A single phenylalanine is the only aromatic residue at this site on an ArsR family transcriptional regulator from Pseudomonas, a mostly helical surface rich in leucine and alanine. The binder is a nanobody. Every structure here is predicted, and every statement about binding is inferred from those predictions rather than measured.

Target: MLPLTALANSDRLRLLYLLSQGERNGSDLESMLGIQQPTLSQHLTVLRREELVKTRREGRQVFNRISTPAALAVIQTLYDQFCAGEAP

Starting nanobody: QVQLVESGGGSVQAGGSLRLSCAASGVTSSILIMLWFRQAPGKQREFVAAISRVSGRTYYADSVKGRFTITRDNAKNTMYLQMDSLKPEDTAVYYCNAITLEGEGSIGQYWGQGTQVTVSS

In silico complex, binder last:
Amino acid sequence: MLPLTALANSDRLRLLYLLSQGERNGSDLESMLGIQQPTLSQHLTVLRREELVKTRREGRQVFNRISTPAALAVIQTLYDQFCAGEAP
Amino acid sequence: QVQLVESGGGSVQAGGSLRLSCAASGVTSSILIMLWFRQAPGKQREFVAAISRVSGRTYYADSVKGRFTITRDNAKNTMYLQMDSLKPEDTAVYYCNAITLEGEGSIGQYWGQGTQVTVSS
């Protein structure tokens, strides 16, 4: 079951779309989305709690990724539906 | 206001094939993506495959990659799951799922009743 409420925030949808393209650390997400702390951290906390995002540590960096193919499929579809034709 | 009806389930021996269908009716133009899930007795429902109506992209669980193929026929509002090289581990009730664009930007989710697939060794 997908947590539709977590997907109903435009910043979280954009965040999830970037993660659908590959793993990213926090500083990359900040620079690519223009989302500052603590807002970025709060979004990631929600997404981890809802099991949409997993993390792994590599050295000093924490990488975020989409947790399941089902989430990936829905996230990419929603982005294609609502954000197609927009510049990132 | 979408209804989903699965069909094509049954019993086969390991190594065999089945094709599942999920027919959608109602406000089918609202469907953004259709998915297959399955649930074996005593286990949680797990993702199997998905096909986006928006992009046409397909997605598969690792456990079925290379064996299952999802397709859709937009004219018939029907999604198919071709299941080849079936294993006893594929035994489950298979459920069709659709995510829809509802009015005013809200997102709907609909489920079919399920169809039983039994693979015997």

Numbering runs sequentially along each chain, not by an antibody scheme. All mutations are in the nanobody.

## Trial 1

What do Y59->D, G105->L and I107->L do to the starting design? Predicted affinity falls, and the start remains the current lead. In CDR3, L105 settles against target F82 and L107 keeps the isoleucine's partners. In CDR2, however, the short aspartate loses the tyrosine's contact with target L72 and its hydrogen bond to Q76, a plausible cause.

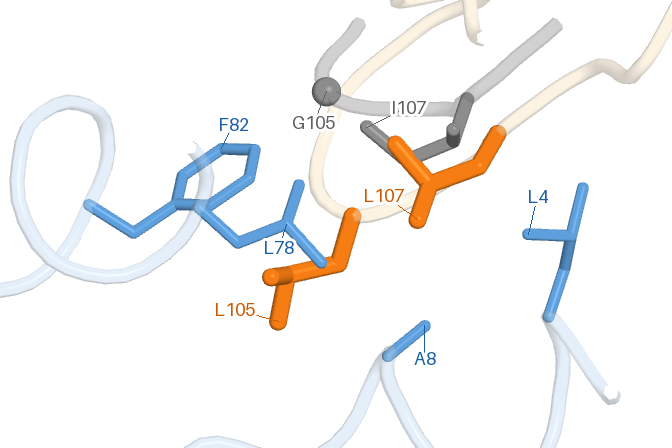
I107->L and G105->L near target L4, L78 and F82, with old side chains gray, new ones orange and target residues blue. The close-ups each come from a single predicted structure, whose polar contacts are dashed; the text follows the consensus of the predictions, so the two can differ.

## Trial 2

How about I33->V, G105->Y and I107->F? The predicted effect is positive, and this becomes the current lead. In CDR1, V33 still meets target A73, V74 and T77. Y105 reaches target A8, S10 and L13, which glycine could not, while F107 trades target F82 for L7 and keeps L4 and L78. The rings probably cover more nonpolar surface, though no mutation is tested alone.

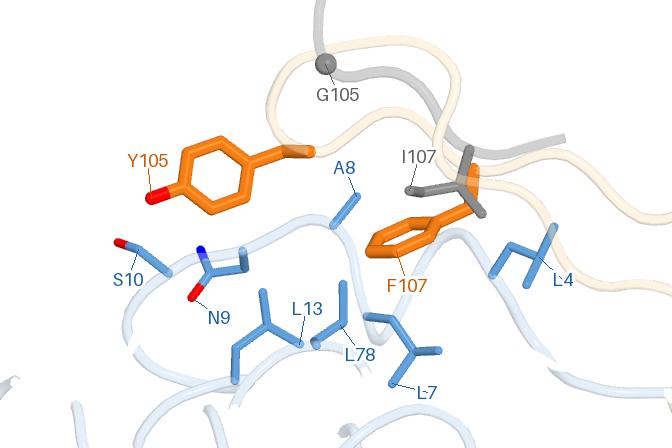
I107->F and G105->Y beside target L4, L7, A8, S10 and L13.

## Trial 3

What follows from Y59->F and Y105->N? Predicted affinity falls. F59 retains the ring's packing but has no hydroxyl to bond with target Q76. The smaller N105 holds target A8 and lets go of S10 and L13. Either loss could matter.

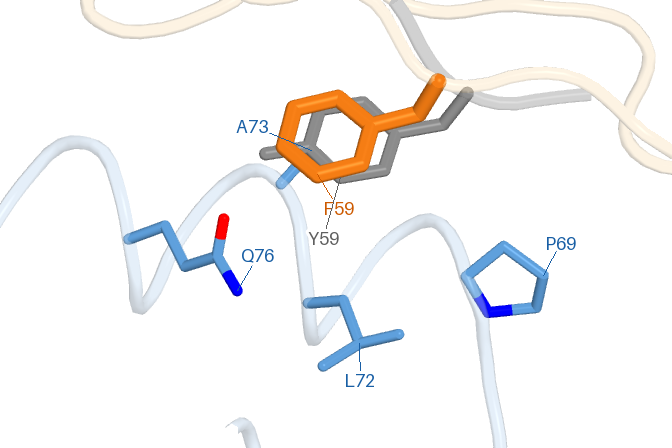
Y59->F with target L72, A73 and Q76.

## Trial 4

And L32->H with L101->Y? Predicted affinity rises, so both are carried into the current lead. H32 in CDR1 stays on target T77 and exchanges L78 for a hydrogen bond to Q81, a polar partner suited to histidine. Y101 in CDR3 sets a ring against target L78 and F82, where the leucine lay, and binder F107 gains target L13. The credit cannot be divided.

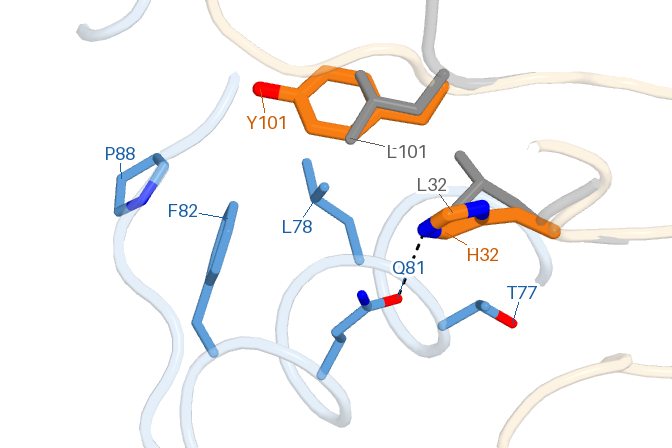
L32->H and L101->Y with target T77, L78, Q81 and F82.

## Trial 5

Where do Y59->L, F107->Y and Q109->Y lead? The predicted effect is strongly negative. No reliable complex emerges, leaving only the old contacts as clues. Leucine cannot reproduce Y59's hydrogen bond to target Q76, and replacing Q109 in CDR3 puts its bond to the backbone of target L2 at risk.

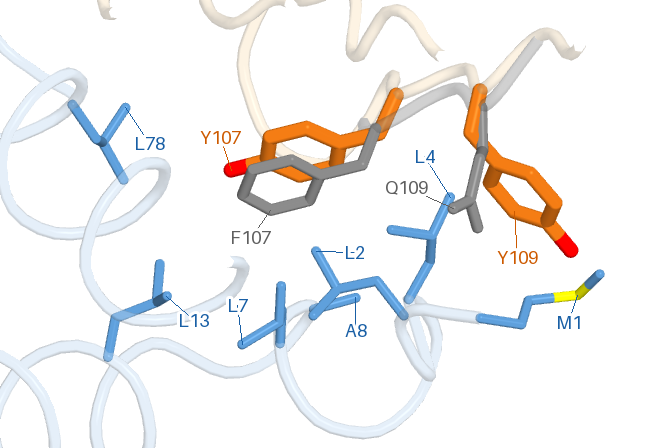
F107->Y and Q109->Y, overlaid on the earlier pose, near target L2, L4 and L7.

## Trial 6

What happens with V33->T and F107->Y? Predicted affinity falls sharply. T33 keeps target V74 but loses A73 and T77. Y107 bonds to the backbone of target L7 and meets L78, yet leaves L13 and V74. Binder S52 also loses its hydrogen bond to target T77. Both mutations add hydroxyls to largely nonpolar surroundings, which may cost more than the new bond repays.

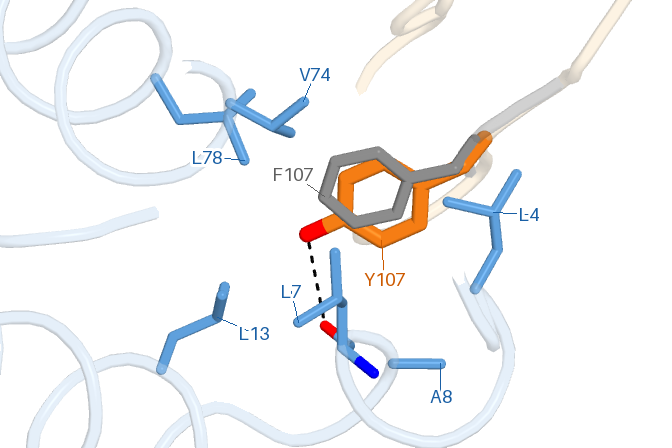
F107->Y among target L4, L7, L13, V74 and L78.

## Trial 7

How do Y105->K and F107->W fare? The predicted effect is negative by a wide margin. K105 swaps the tyrosine's broad packing for a hydrogen bond to target S10. The bulkier W107 shifts from target L13 and V74 toward L78, so it may fit less well than phenylalanine.

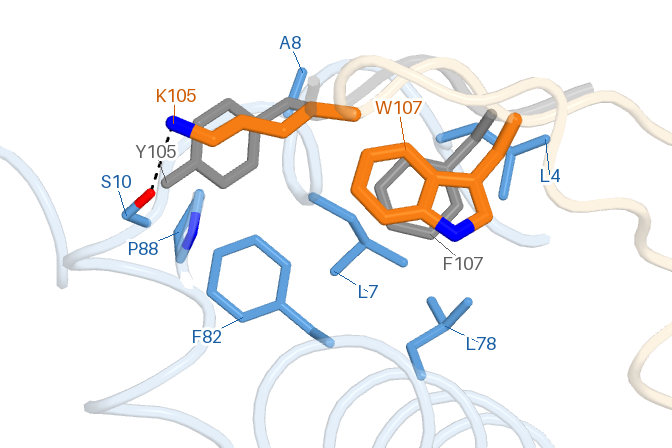
F107->W and Y105->K with target L4, L7, S10 and L78.

## Trial 8

What of Y105->G with F107->L? Predicted affinity falls steeply. Glycine only grazes target A8, and L107 reaches target L4, L7 and L78 but neither L13 nor V74. Removing both rings appears to uncover the patch around target L13.

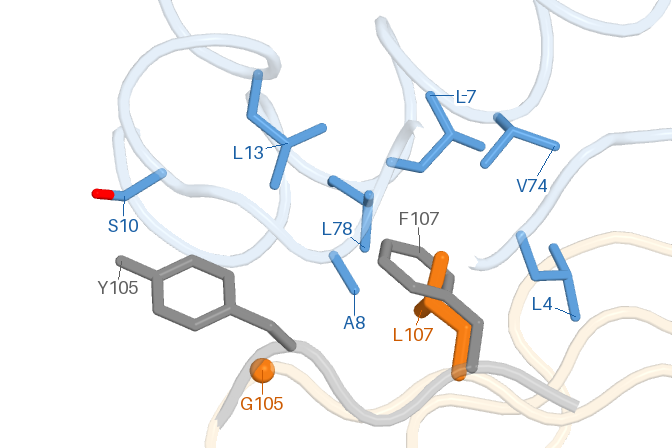
F107->L and Y105->G near target L7, A8, L13 and V74.

## Trial 9

What comes of S52->Y, S55->Y and G108->V? Their predicted effect is heavily negative, and the model finds no convincing placement. In the current lead, S52 of CDR2 hydrogen-bonds to target T77, while S55 and G108 merely brush target D80 and L4. A tyrosine may be too large for position 52.

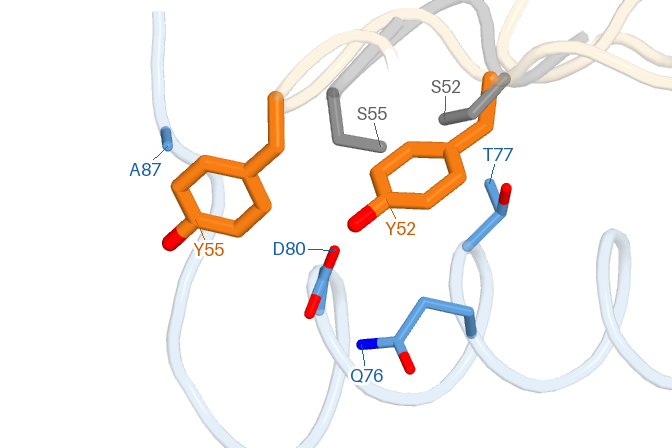
S52->Y and S55->Y by target Q76, T77 and D80.

## Trial 10

How does the design respond to S52->D, I99->D and G108->L? Predicted affinity falls greatly, with no trustworthy pose. I99 in CDR3 had rested on target L2 and V74, nonpolar neighbors that cannot compensate a charge. That is one possible cause, alongside the disturbance of binder S52.

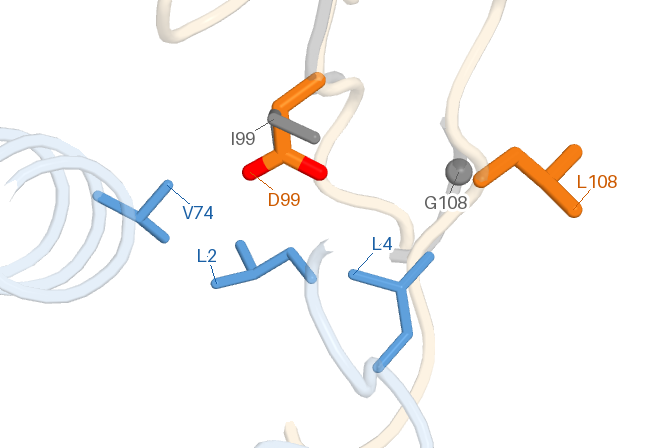
I99->D and G108->L, overlaid on the earlier pose, with target L2, L4 and V74.

## Trial 11

What if H32->L accompanies F107->L? The predicted effect is negative. L32 returns to target L78 and gives up the bond to Q81, while L107 loses target L13 and V74. The decline is milder than in trial 8, which also had L107, hinting that losing Y105 costs more than losing H32.

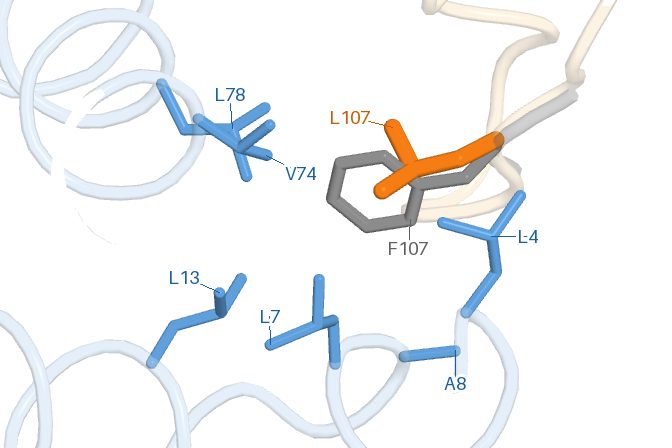
F107->L with target L4, L7, L13 and V74.

## Trial 12

What do R57->T and Y101->S bring? Predicted affinity falls a long way. T57 in CDR2 loses the arginine's hydrogen bond to target Q76, and S101 leaves target L78 and scarcely reaches F82. Both seem too short. The bond from binder H32 to target Q81 also disappears.

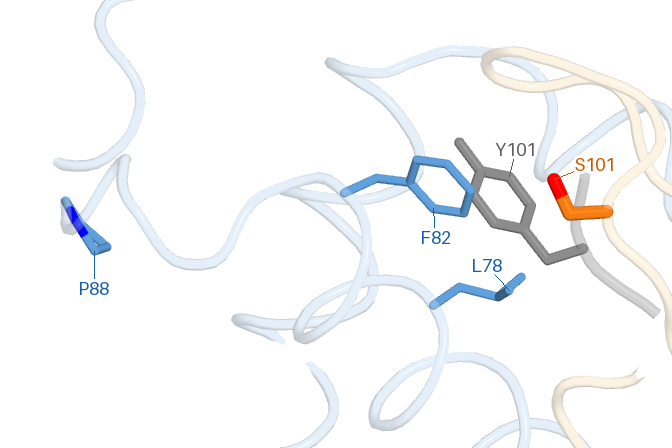
Y101->S beside target L78 and F82.

## Trial 13

And I99->V, Y101->K and F107->L together? The predicted effect is large and negative. V99 no longer reaches target L2, K101 only skims target Q81 and F82, and L107 again misses target L13 and V74. Nonpolar packing thins across CDR3, which probably explains the drop.

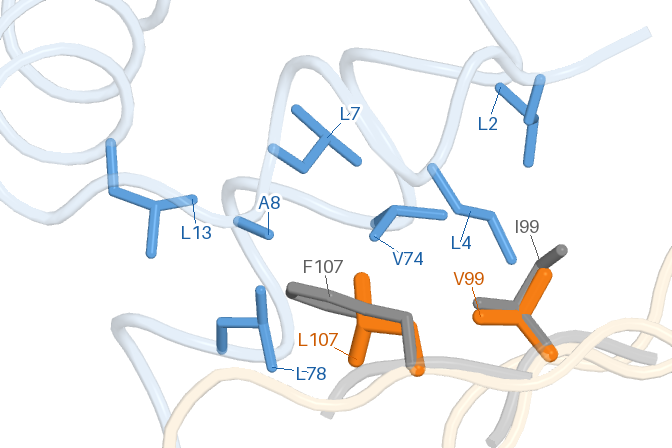
F107->L and I99->V near target L2, L13 and V74.

## Trial 14

How do V33->R, L35->F and Y101->N turn out? Predicted affinity falls severely, and the placement is too uncertain to read. V33 and L35 had lain close against the helix bearing target A70, A73 and V74, where larger side chains may not fit. Asparagine also removes the ring facing target F82.

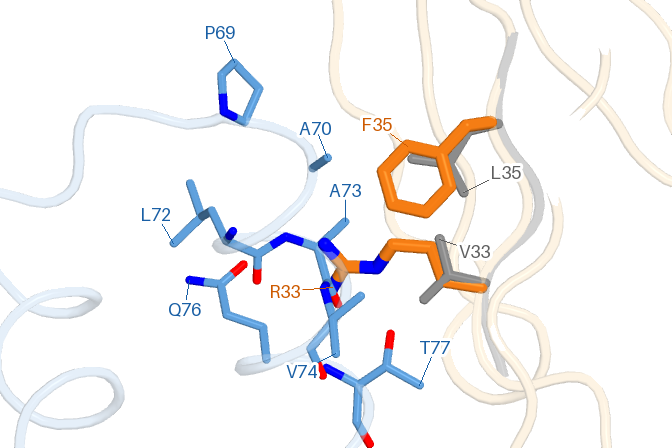
V33->R and L35->F, overlaid on the earlier pose, along target A70, A73, V74 and T77.

## Trial 15

What results from L35->M, F107->R and Q109->Y? Their predicted effect is deeply negative, without a dependable pose. Arginine would put a charge among target L4, L7, L13 and V74, a likely penalty. Q109->Y, shared with trial 5, may contribute too.

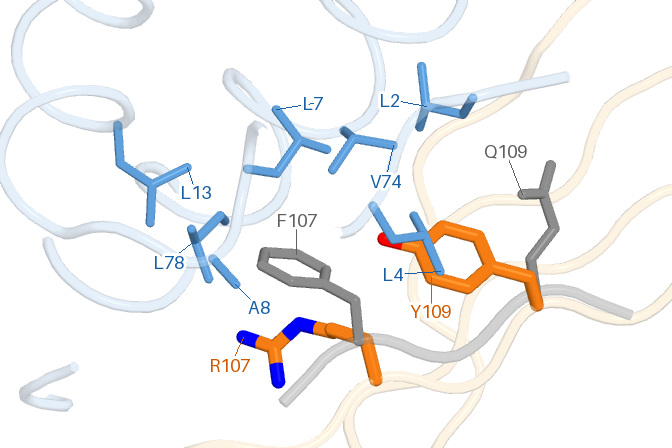
F107->R and Q109->Y, overlaid on the earlier pose, near target L2, L4, L7 and L13.

## Trial 16

What is the effect of R57->K, Y59->F and Q109->M? Predicted affinity falls sharply. F59 and M109 still pack against the target, but K57 makes only glancing contact. Hydrogen bonds to target Q76 and the L2 backbone vanish, suggesting that packing alone cannot replace them.

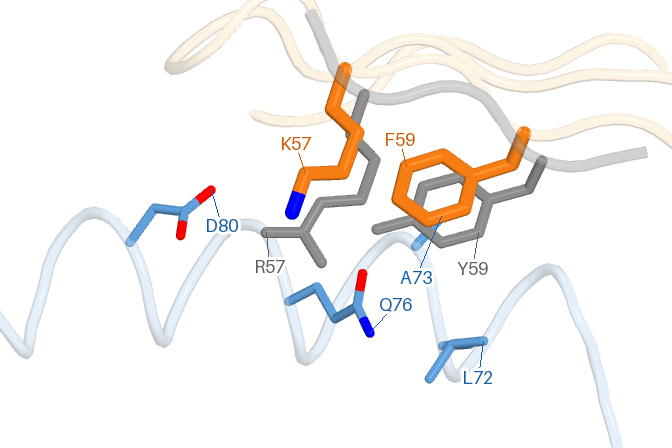
Y59->F and R57->K with target L72, A73, Q76 and D80.

## Trial 17

Where do V33->E, S52->T and Y101->Q leave the design? The predicted effect is strongly negative, and no credible complex forms in the model. Glutamate would press a charge against target A73 and V74, threonine might crowd target T77, and glutamine lacks the ring that met target F82.

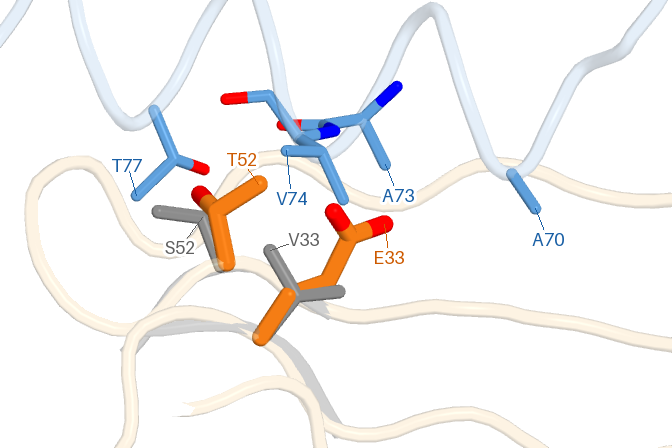
V33->E and S52->T, overlaid on the earlier pose, by target A73, V74 and T77.

## Trial 18

What about S52->L, R57->E and Y105->G? Predicted affinity falls far, with no settled pose to inspect. Leucine cannot hydrogen-bond to target T77, glutamate reverses the charge beside target Q76, and glycine removes the ring from target L13. Any of these could be responsible.

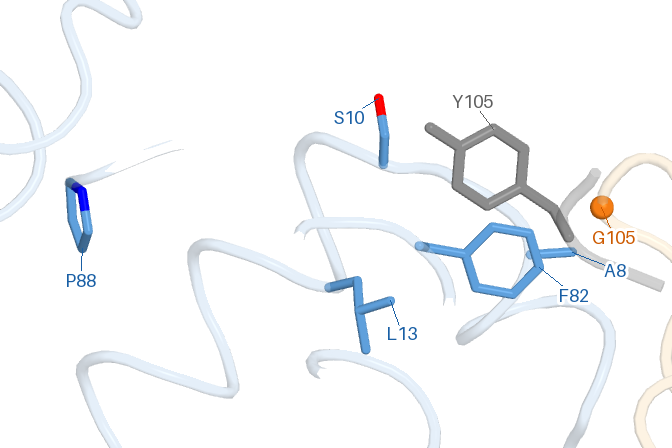
Y105->G near target A8, S10 and L13.

## What this target wants

The best design comes from trial 4 and carries L32->H, I33->V, L101->Y, G105->Y and I107->F. Its predicted affinity is far above the start's, and its modelled interface is moderately confident.

Final nanobody: QVQLVESGGGSVQAGGSLRLSCAASGVTSSIHVMLWFRQAPGKQREFVAAISRVSGRTYYADSVKGRFTITRDNAKNTMYLQMDSLKPEDTAVYYCNAITYEGEYSFGQYWGQGTQVTVSS

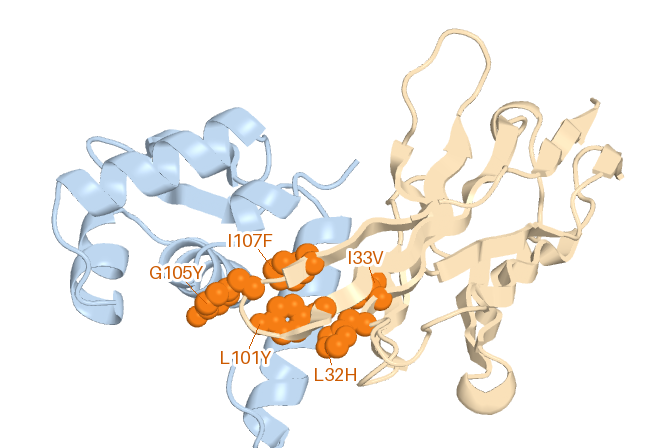
The final complex, with the target pale blue, the nanobody pale orange and side chains that differ from the start as orange spheres.

The predictions favor aromatic rings in CDR3: F107 among target L4, L7, L13 and V74, Y105 across target A8, S10 and L13, and Y101 against target L78 and F82. They also favor nonpolar binder residues V33, L35 and I99 along the target surface around A70, A73 and V74.

Around that packing, the favored design makes hydrogen bonds from binder H32 to target Q81, from a small S52 to target T77, from R57 and Y59 to target Q76, and from Q109 to the target's L2 backbone.

The predictions argue against charged or more polar residues at binder positions 33, 99 and 107, against removing the CDR3 rings, and against enlarging S52 or giving up the bonds to target Q76. Since mutations always come in groups, each single-position preference remains an inference.